Designing a minibinder against a bacterial DUF2794 protein

The target is a bacterial protein containing a DUF2794 domain. Its binding site combines a helical surface, a stretch of β-strand and nearby loops, and presents hydrophobic, polar and charged side chains.

Target sequence: MSSLIRLAEYRRQQRVVFFSRRELNQLLSLYSRRVMRGEWRDYAIDHRTGIAMFSVFRSSRERPLFSIAKRVPVTGPANEREAEYLLLNGRHRLRRTQALEDIIELLESGLRVVG

The starting binder, a 94-residue miniprotein: MDDAAVRRLLAELQAKLDPVLEIVRELRAEARRRNIDLPPRIRNKGSAPEPSTFEFGFTNPSGNRRSLELELADAGDVERVRERVFRAFEEILR

Backbone model:
């Protein structure tokens, strides 16, 4: 009985996915460097059930140049509850990893996601 | 590239975003205290260095989705933004 109550409380606490402080620092640091070079202009950060999204735009009136998604499964085996990161361009998944650093390094290496 | 300018921009972005995330945590805690399953969805859109809008999504008791869009003009508006978010939350619940 109490285990079921704790599980329900746990699920409610995990409903909205957030980027951690460390993850936000990484994303915003990358963004700041690219904005200062004039490559990127606008951003959006979305936090919602099951997923957090960081999107970068050349202009807010256009589609994102790319998005970085963080997914955290709400249910399933414990090892499937760890965060998963996706680099997206429109409908295309360009990278899937369990380490945000992999996506950051890919973007810093000069991947031409804008062209 | 001016490293100092990059660090200043990063600090400004963090300073503007942190209060909003705290408001979200407070709203989630209040909803939980009232046993309401109405998780906020947040979208922050901006142009560096100026964050421009925040969207908070709710589902009212009748099942309809509602949203509130706010602009945070400067860091000094955090208390006003908090008041508006919670007022909207209360109005949605009526």
């Amino acid at each position: 009985m109490s285990s079921l109550i704790r599980l329900a409380e746990y699920r409610r606490q995990q409903r909205v996915v957030f980027f951690s402080r460390r993850e936000l620092n990484q994303l915003l640091s990358l963004y700041s460097r690219r904005v200062m070079r004039g490559e990127w202009r606008d951003y959006a950060i979305d936090h919602r059930t099951g997923i957090a999204m960081f999107s970068v735009f050349r202009s807010s009136r256009e589609r994102p140049l790319f998005s970085i998604a963080k997914r955290v499964p709400v249910t399933g085996p414990a090892n499937e509850r760890e965060a998963e990161y996706l680099l997206l361009n429109g409908r295309h998944r360009l990278r899937r990893t369990q380490a945000l650093e992999d996506i950051i390094e890919l973007l810093e290496s000069g991947l031409r996601v804008v062209g | 590239m001016d490293d100092a300018a990059v660090r200043r921009l990063l600090a400004e972005l963090q300073a503007k975003l942190d209060p909003v995330l705290e408001i979200v945590r407070e709203l989630r805690a209040e909803a939980r205290r009232r046993n309401i399953d109405l998780p906020p969805r947040i979208r922050n859109k901006g142009s560096a260095p100026e964050p421009s809008t925040f969207e908070f999504g709710f589902t009212n008791p009748s099942g309809n989705r509602r949203s509130l869009e706010l602009e945070l003009a400067d860091a000094g508006d955090v208390e006003r933004v908090r008041e508006r978010v919670f007022r909207a939350f209360e109005e949605i619940l009526r």

All structures and effects here are computed, with outcomes drawn from comparisons of predicted interfaces and nothing measured. Each step makes one change to the parent sequence, meaning the best design so far, and is judged against it.

What does K45P, in the binder's first strand, do? The modelled interaction gets much weaker. K45 has no consistent contact with the target, yet with proline there the complex cannot be predicted reliably. Proline lacks a backbone NH and fits poorly within strands, so it may distort the neighbouring residues that do reach the target.

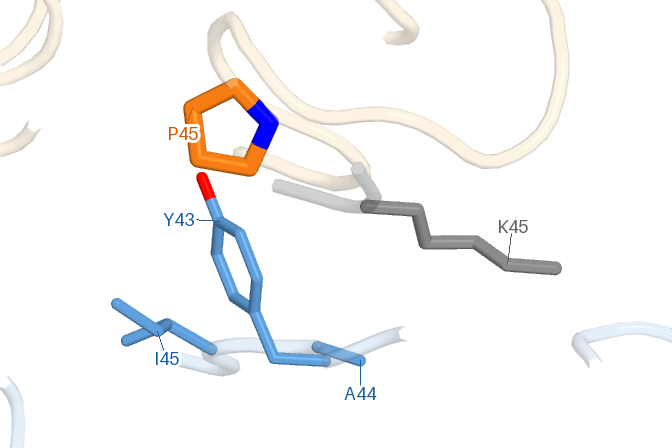
K45P overlaid on the parent's pose near target Y43, A44 and I45, with the old side chain in gray, the new one in orange and target residues in blue. These views use one predicted model apiece and draw its polar contacts as dashes; the discussion ignores those that don't recur across predictions.

How does I42S, in the same strand, fare? It greatly weakens the modelled interaction. Binder I42 only grazes target I45 and H47, but the serine variant has no dependable placement. Those light contacts hardly explain the loss. Isoleucine is hydrophobic and favors strands, so it may help hold this segment in shape.

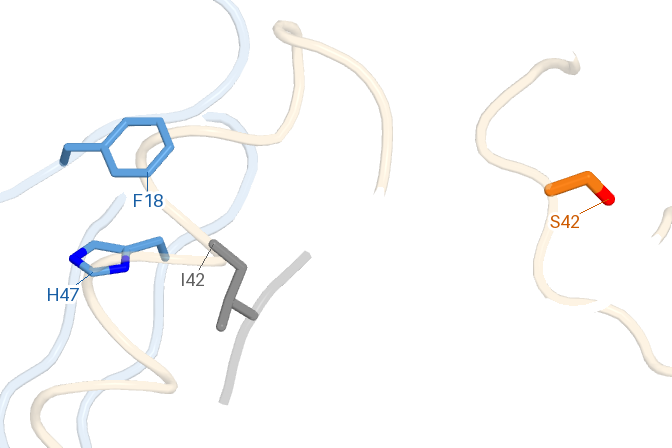
I42S overlaid on the parent's pose, with target F18 and H47.

What happens with Q14L, in the binder's first helix? The modelled interaction is essentially unchanged. Glutamine hydrogen-bonds to target N25, whereas leucine rests against target L28. A hydrophobic contact seems to make up for the lost polar one, and the parent sequence keeps Q14.

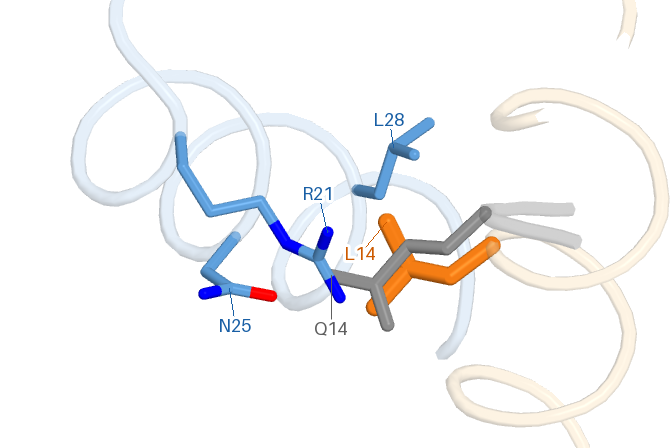
Q14L beside target R21, N25 and L28.

What about L13M, one residue earlier? The modelled interaction becomes far weaker. Binder L13 lies against the ring of target Y31, and with methionine no trustworthy arrangement emerges. Both residues are hydrophobic, which suggests that leucine's compact, branched shape matters here.

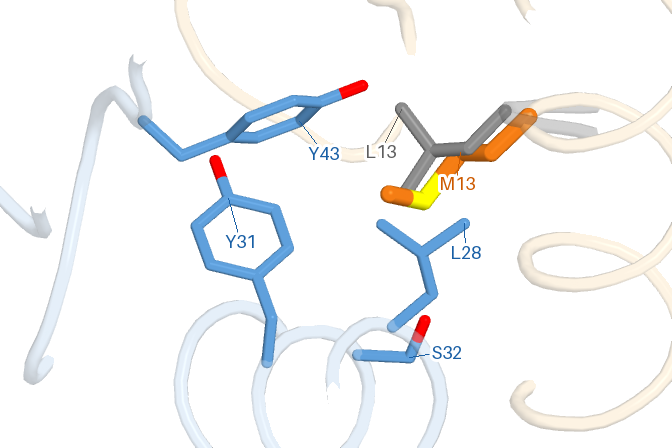
L13M among target L28, Y31, S32 and Y43.

Back in the strand, what is the effect of I42Q? The result is a much weaker modelled interaction. Isoleucine's faint contacts with target I45 and H47 give way to an uncertain docking. Glutamine is much larger than serine and fares similarly, so lost bulk alone is an unlikely explanation. Both are polar, and neither branches at the β-carbon.

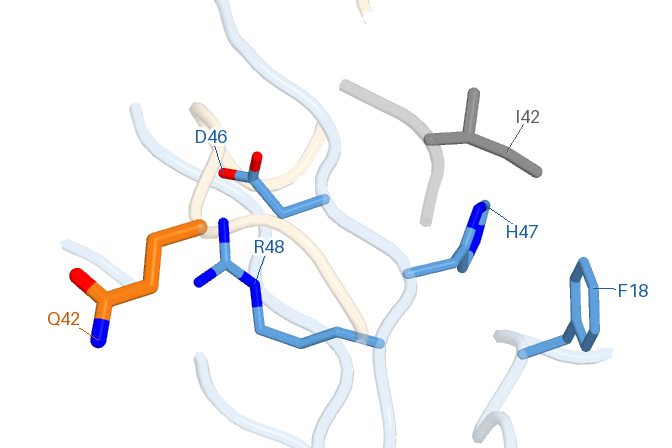
I42Q overlaid on the parent's pose, with target F18, D46, H47 and R48.

What follows from M1P, at the binder's N-terminus? The modelled interaction gets stronger. Methionine contacts only target R37, while proline reaches both M36 and R37. Its rigid ring plausibly offers a compact surface to the target's helix, and at the start of the chain its missing NH should cost little. M1P joins the parent sequence.

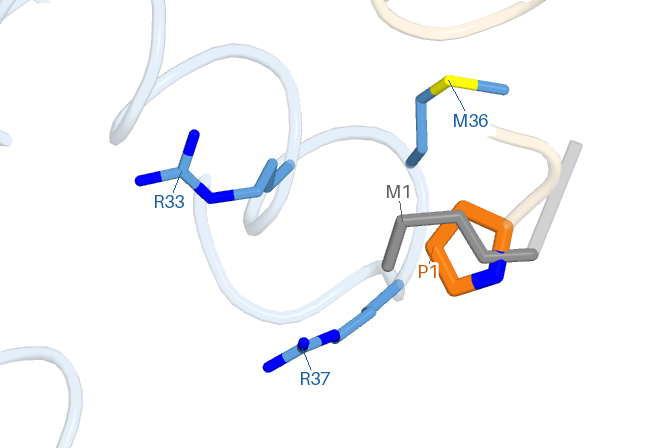
M1P next to target R33, M36 and R37.

How does the binder respond to L13A in its first helix? Its modelled interaction weakens sharply. Leucine covers target Y31, but the alanine variant cannot be positioned with any assurance. A methyl group is probably too short to fill the space. Together with L13M, this points to a need for both the size and the shape of leucine.

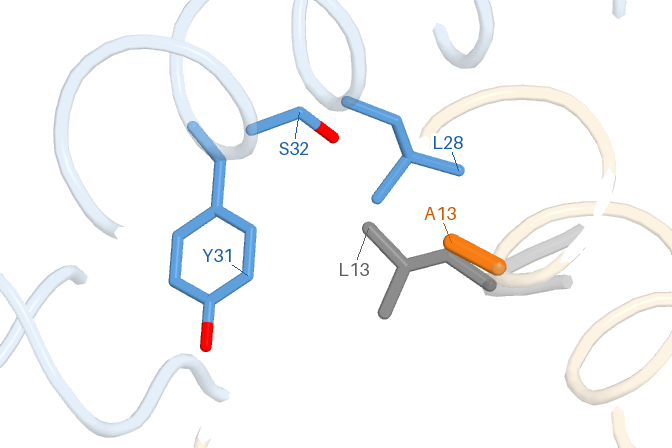
L13A with target L28, Y31 and S32.

What does R43N do in the binder's strand? It makes the modelled interaction weaker. In the current parent sequence, R43 lies against target D42, A44 and F57, forms a salt bridge with D42 and hydrogen-bonds to the backbone of target R61. Asparagine merely brushes target A44, I45 and D46. Short and neutral, it apparently cannot replace arginine's reach and charge.

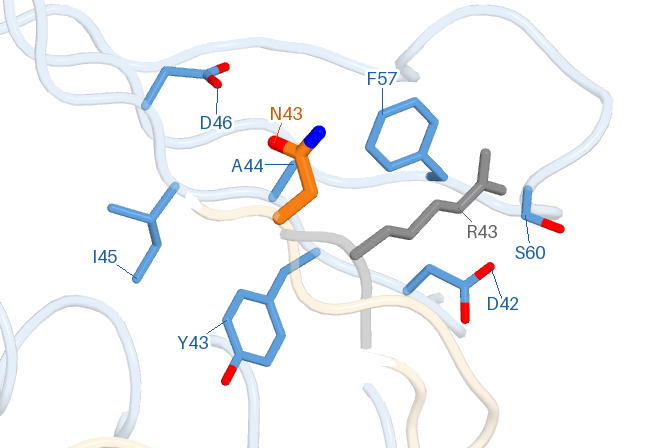
R43N with target D42, Y43, A44, I45, D46, F57 and S60.

And R43E, at the same position? The modelled interaction gets much weaker. Arginine's network of contacts is replaced by no credible binding arrangement. Glutamate would put a negative charge near target D42, and repulsion may be why reversing the charge costs more than removing it.

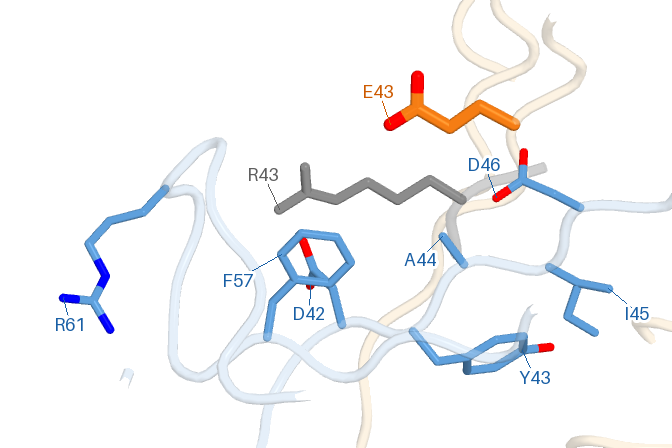
R43E overlaid on the parent's pose, with target D42, Y43, A44, I45, D46, F57 and R61.

What comes of L17Y, in the binder's first helix? A far weaker modelled interaction follows. Leucine sits against target I45. Tyrosine keeps that contact, also meets target L24 and H47, and hydrogen-bonds to H47. These additions do not account for the decline, though the larger ring may strain the surrounding fit. More contacts need not mean a better design.

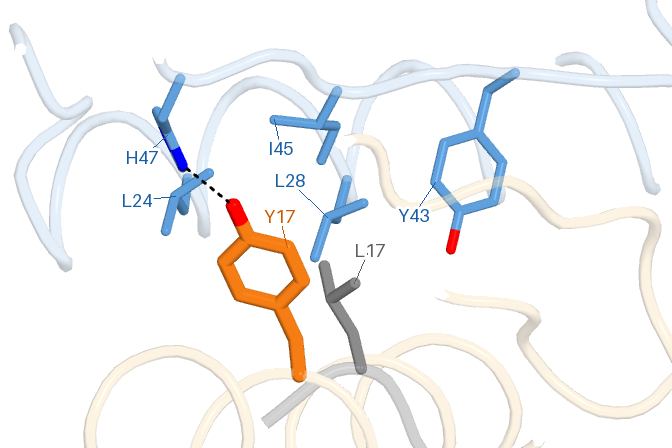
L17Y among target L24, L28, Y43, I45 and H47.

How does L21H, a turn further along, work out? The modelled interaction is greatly weakened. Binder L21 is only at the fringe of target L24 and H47, yet histidine leaves the binder's position unresolved. Leucine may support the local hydrophobic packing in a way that a flat, polar ring cannot.

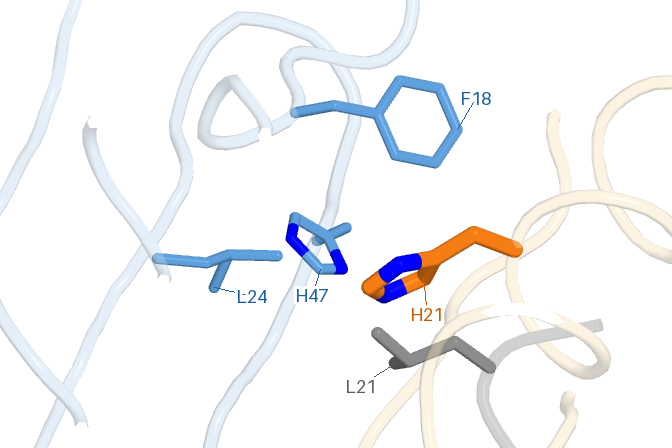
L21H near target F18, L24 and H47.

What is the result of I42R in the binder's strand? The modelled interaction becomes much weaker. In the present parent sequence, I42 makes a backbone-to-backbone hydrogen bond with target I45, and with arginine no reliable complex is predicted. Arginine has the same backbone groups, so the effect is presumably indirect. As with serine and glutamine, a polar side chain may fail to keep the strand set for pairing.

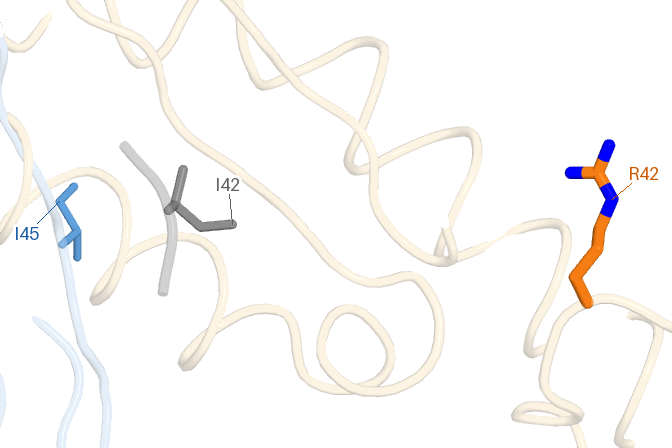
I42R overlaid on the parent's pose, with target I45.

What does L9I do in the binder's first helix? The modelled interaction gets weaker. Both side chains rest on target S32 and M36, so the contacts alone give no reason. Isoleucine branches closer to the backbone, which may suit the helix or this surface less well.

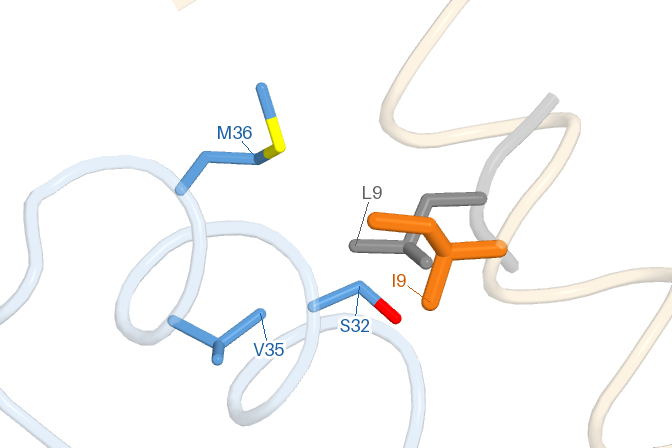
L9I with target S32, V35 and M36.

How about L21I, in the same helix? This weakens the modelled interaction. Isoleucine keeps leucine's glancing contacts with target L24 and H47 and adds one with F18, but binder N44 loses its packing against target Y43. The change in shape may shift the binder's strand. It costs less than histidine, consistent with a preference for a hydrophobic residue, and for leucine among those tried.

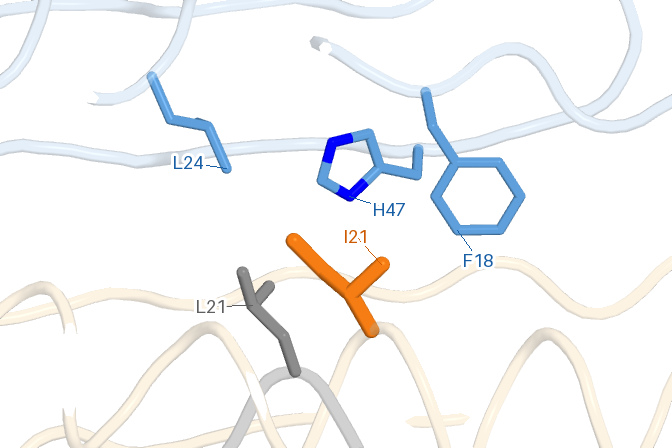
L21I near target F18, L24 and H47.

What happens with R28V, further along that helix? The modelled interaction gets much stronger. Valine lies against target V16 and F18, just as arginine does in the parent sequence, and the gains appear elsewhere. Binder V24 now meets target H47, binder P39 meets target R48, and binder P40 forms a backbone-to-backbone hydrogen bond with target H47. A small nonpolar residue probably suits this hydrophobic patch better than a long charged one, letting the binder settle closer and extend its strand pairing. R28V is carried forward alongside M1P.

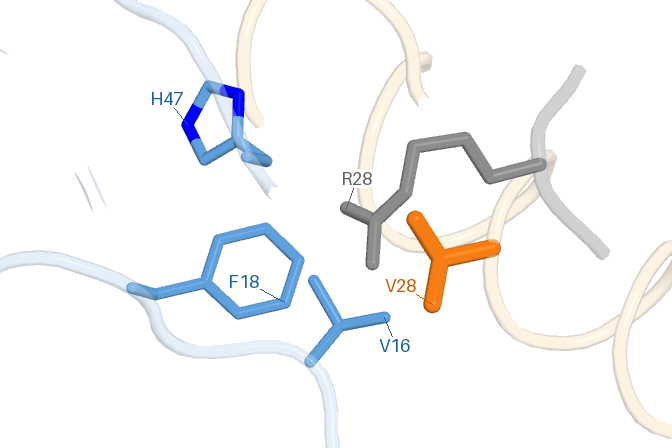
R28V with target V16, F18 and H47.

What is the effect of P40A, in the binder's strand? The modelled interaction stays about the same. Alanine loses proline's packing against target H47 but keeps the backbone hydrogen bond to it, while binder R32 comes near the like-charged target R15. The backbone bond seems to matter more here than the ring. The parent sequence retains P40.

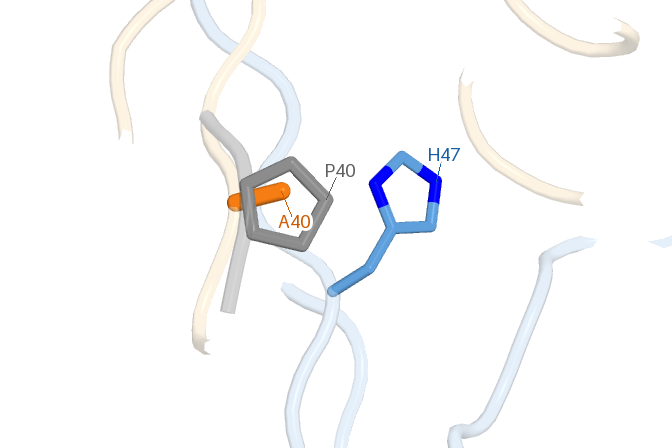
P40A beside target H47.

What does V24I do in the binder's first helix? It leaves the modelled interaction weaker. Both residues contact target F18 and H47, but the variant loses the hydrogen bond from the backbone of binder G46 to target D42. The extra carbon may crowd a snug spot and nudge the strand, loosening its far end.

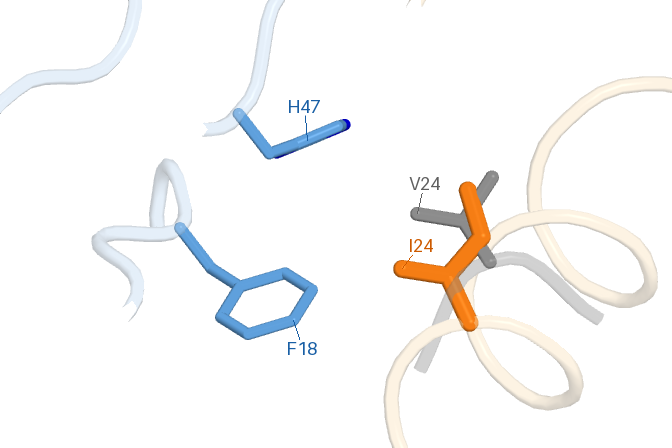
V24I with target F18 and H47.

The best design overall is M1P/R28V. Its modelled interaction is much stronger than that of the starting binder, and its interface is predicted with confidence.

Final sequence: PDDAAVRRLLAELQAKLDPVLEIVRELVAEARRRNIDLPPRIRNKGSAPEPSTFEFGFTNPSGNRRSLELELADAGDVERVRERVFRAFEEILR

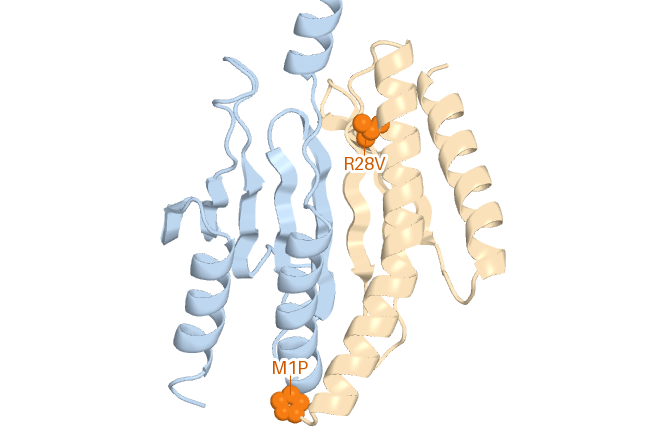
The whole final complex, with the target in pale blue, the binder in pale orange and the side chains that differ from the start as orange spheres.

For this target, the predictions favor a binder that lays a closely fitted hydrophobic helix across the site and pairs a strand with the target's own. On the helix, they favor leucine at binder position 9 against target S32 and M36, at 13 against target Y31, at 17 against target I45, and at 21 despite its light contact. Small valines suit binder positions 24 and 28, which face target F18 and H47, and V16 and F18, respectively. Proline suits binder position 1, beside target M36 and R37, while position 14 accepts either glutamine or leucine.

Along the strand, the backbones of binder residues 40, 42 and 44 pair with target H47, I45 and Y43. The predictions favor isoleucine at binder position 42 and arginine at 43, whose salt bridge to target D42 is accompanied by one from binder R41 to target D46. Binder position 40 tolerates proline or alanine.

In the binder, the predictions argue against proline at 45, polar residues at 42, a short neutral or an acidic residue at 43, the rings tried at 17 and 21, and arginine at 28. Even conservative swaps at 9, 13, 21 and 24 weaken the modelled interaction, so a hydrophobic side chain appears to need the right shape as well.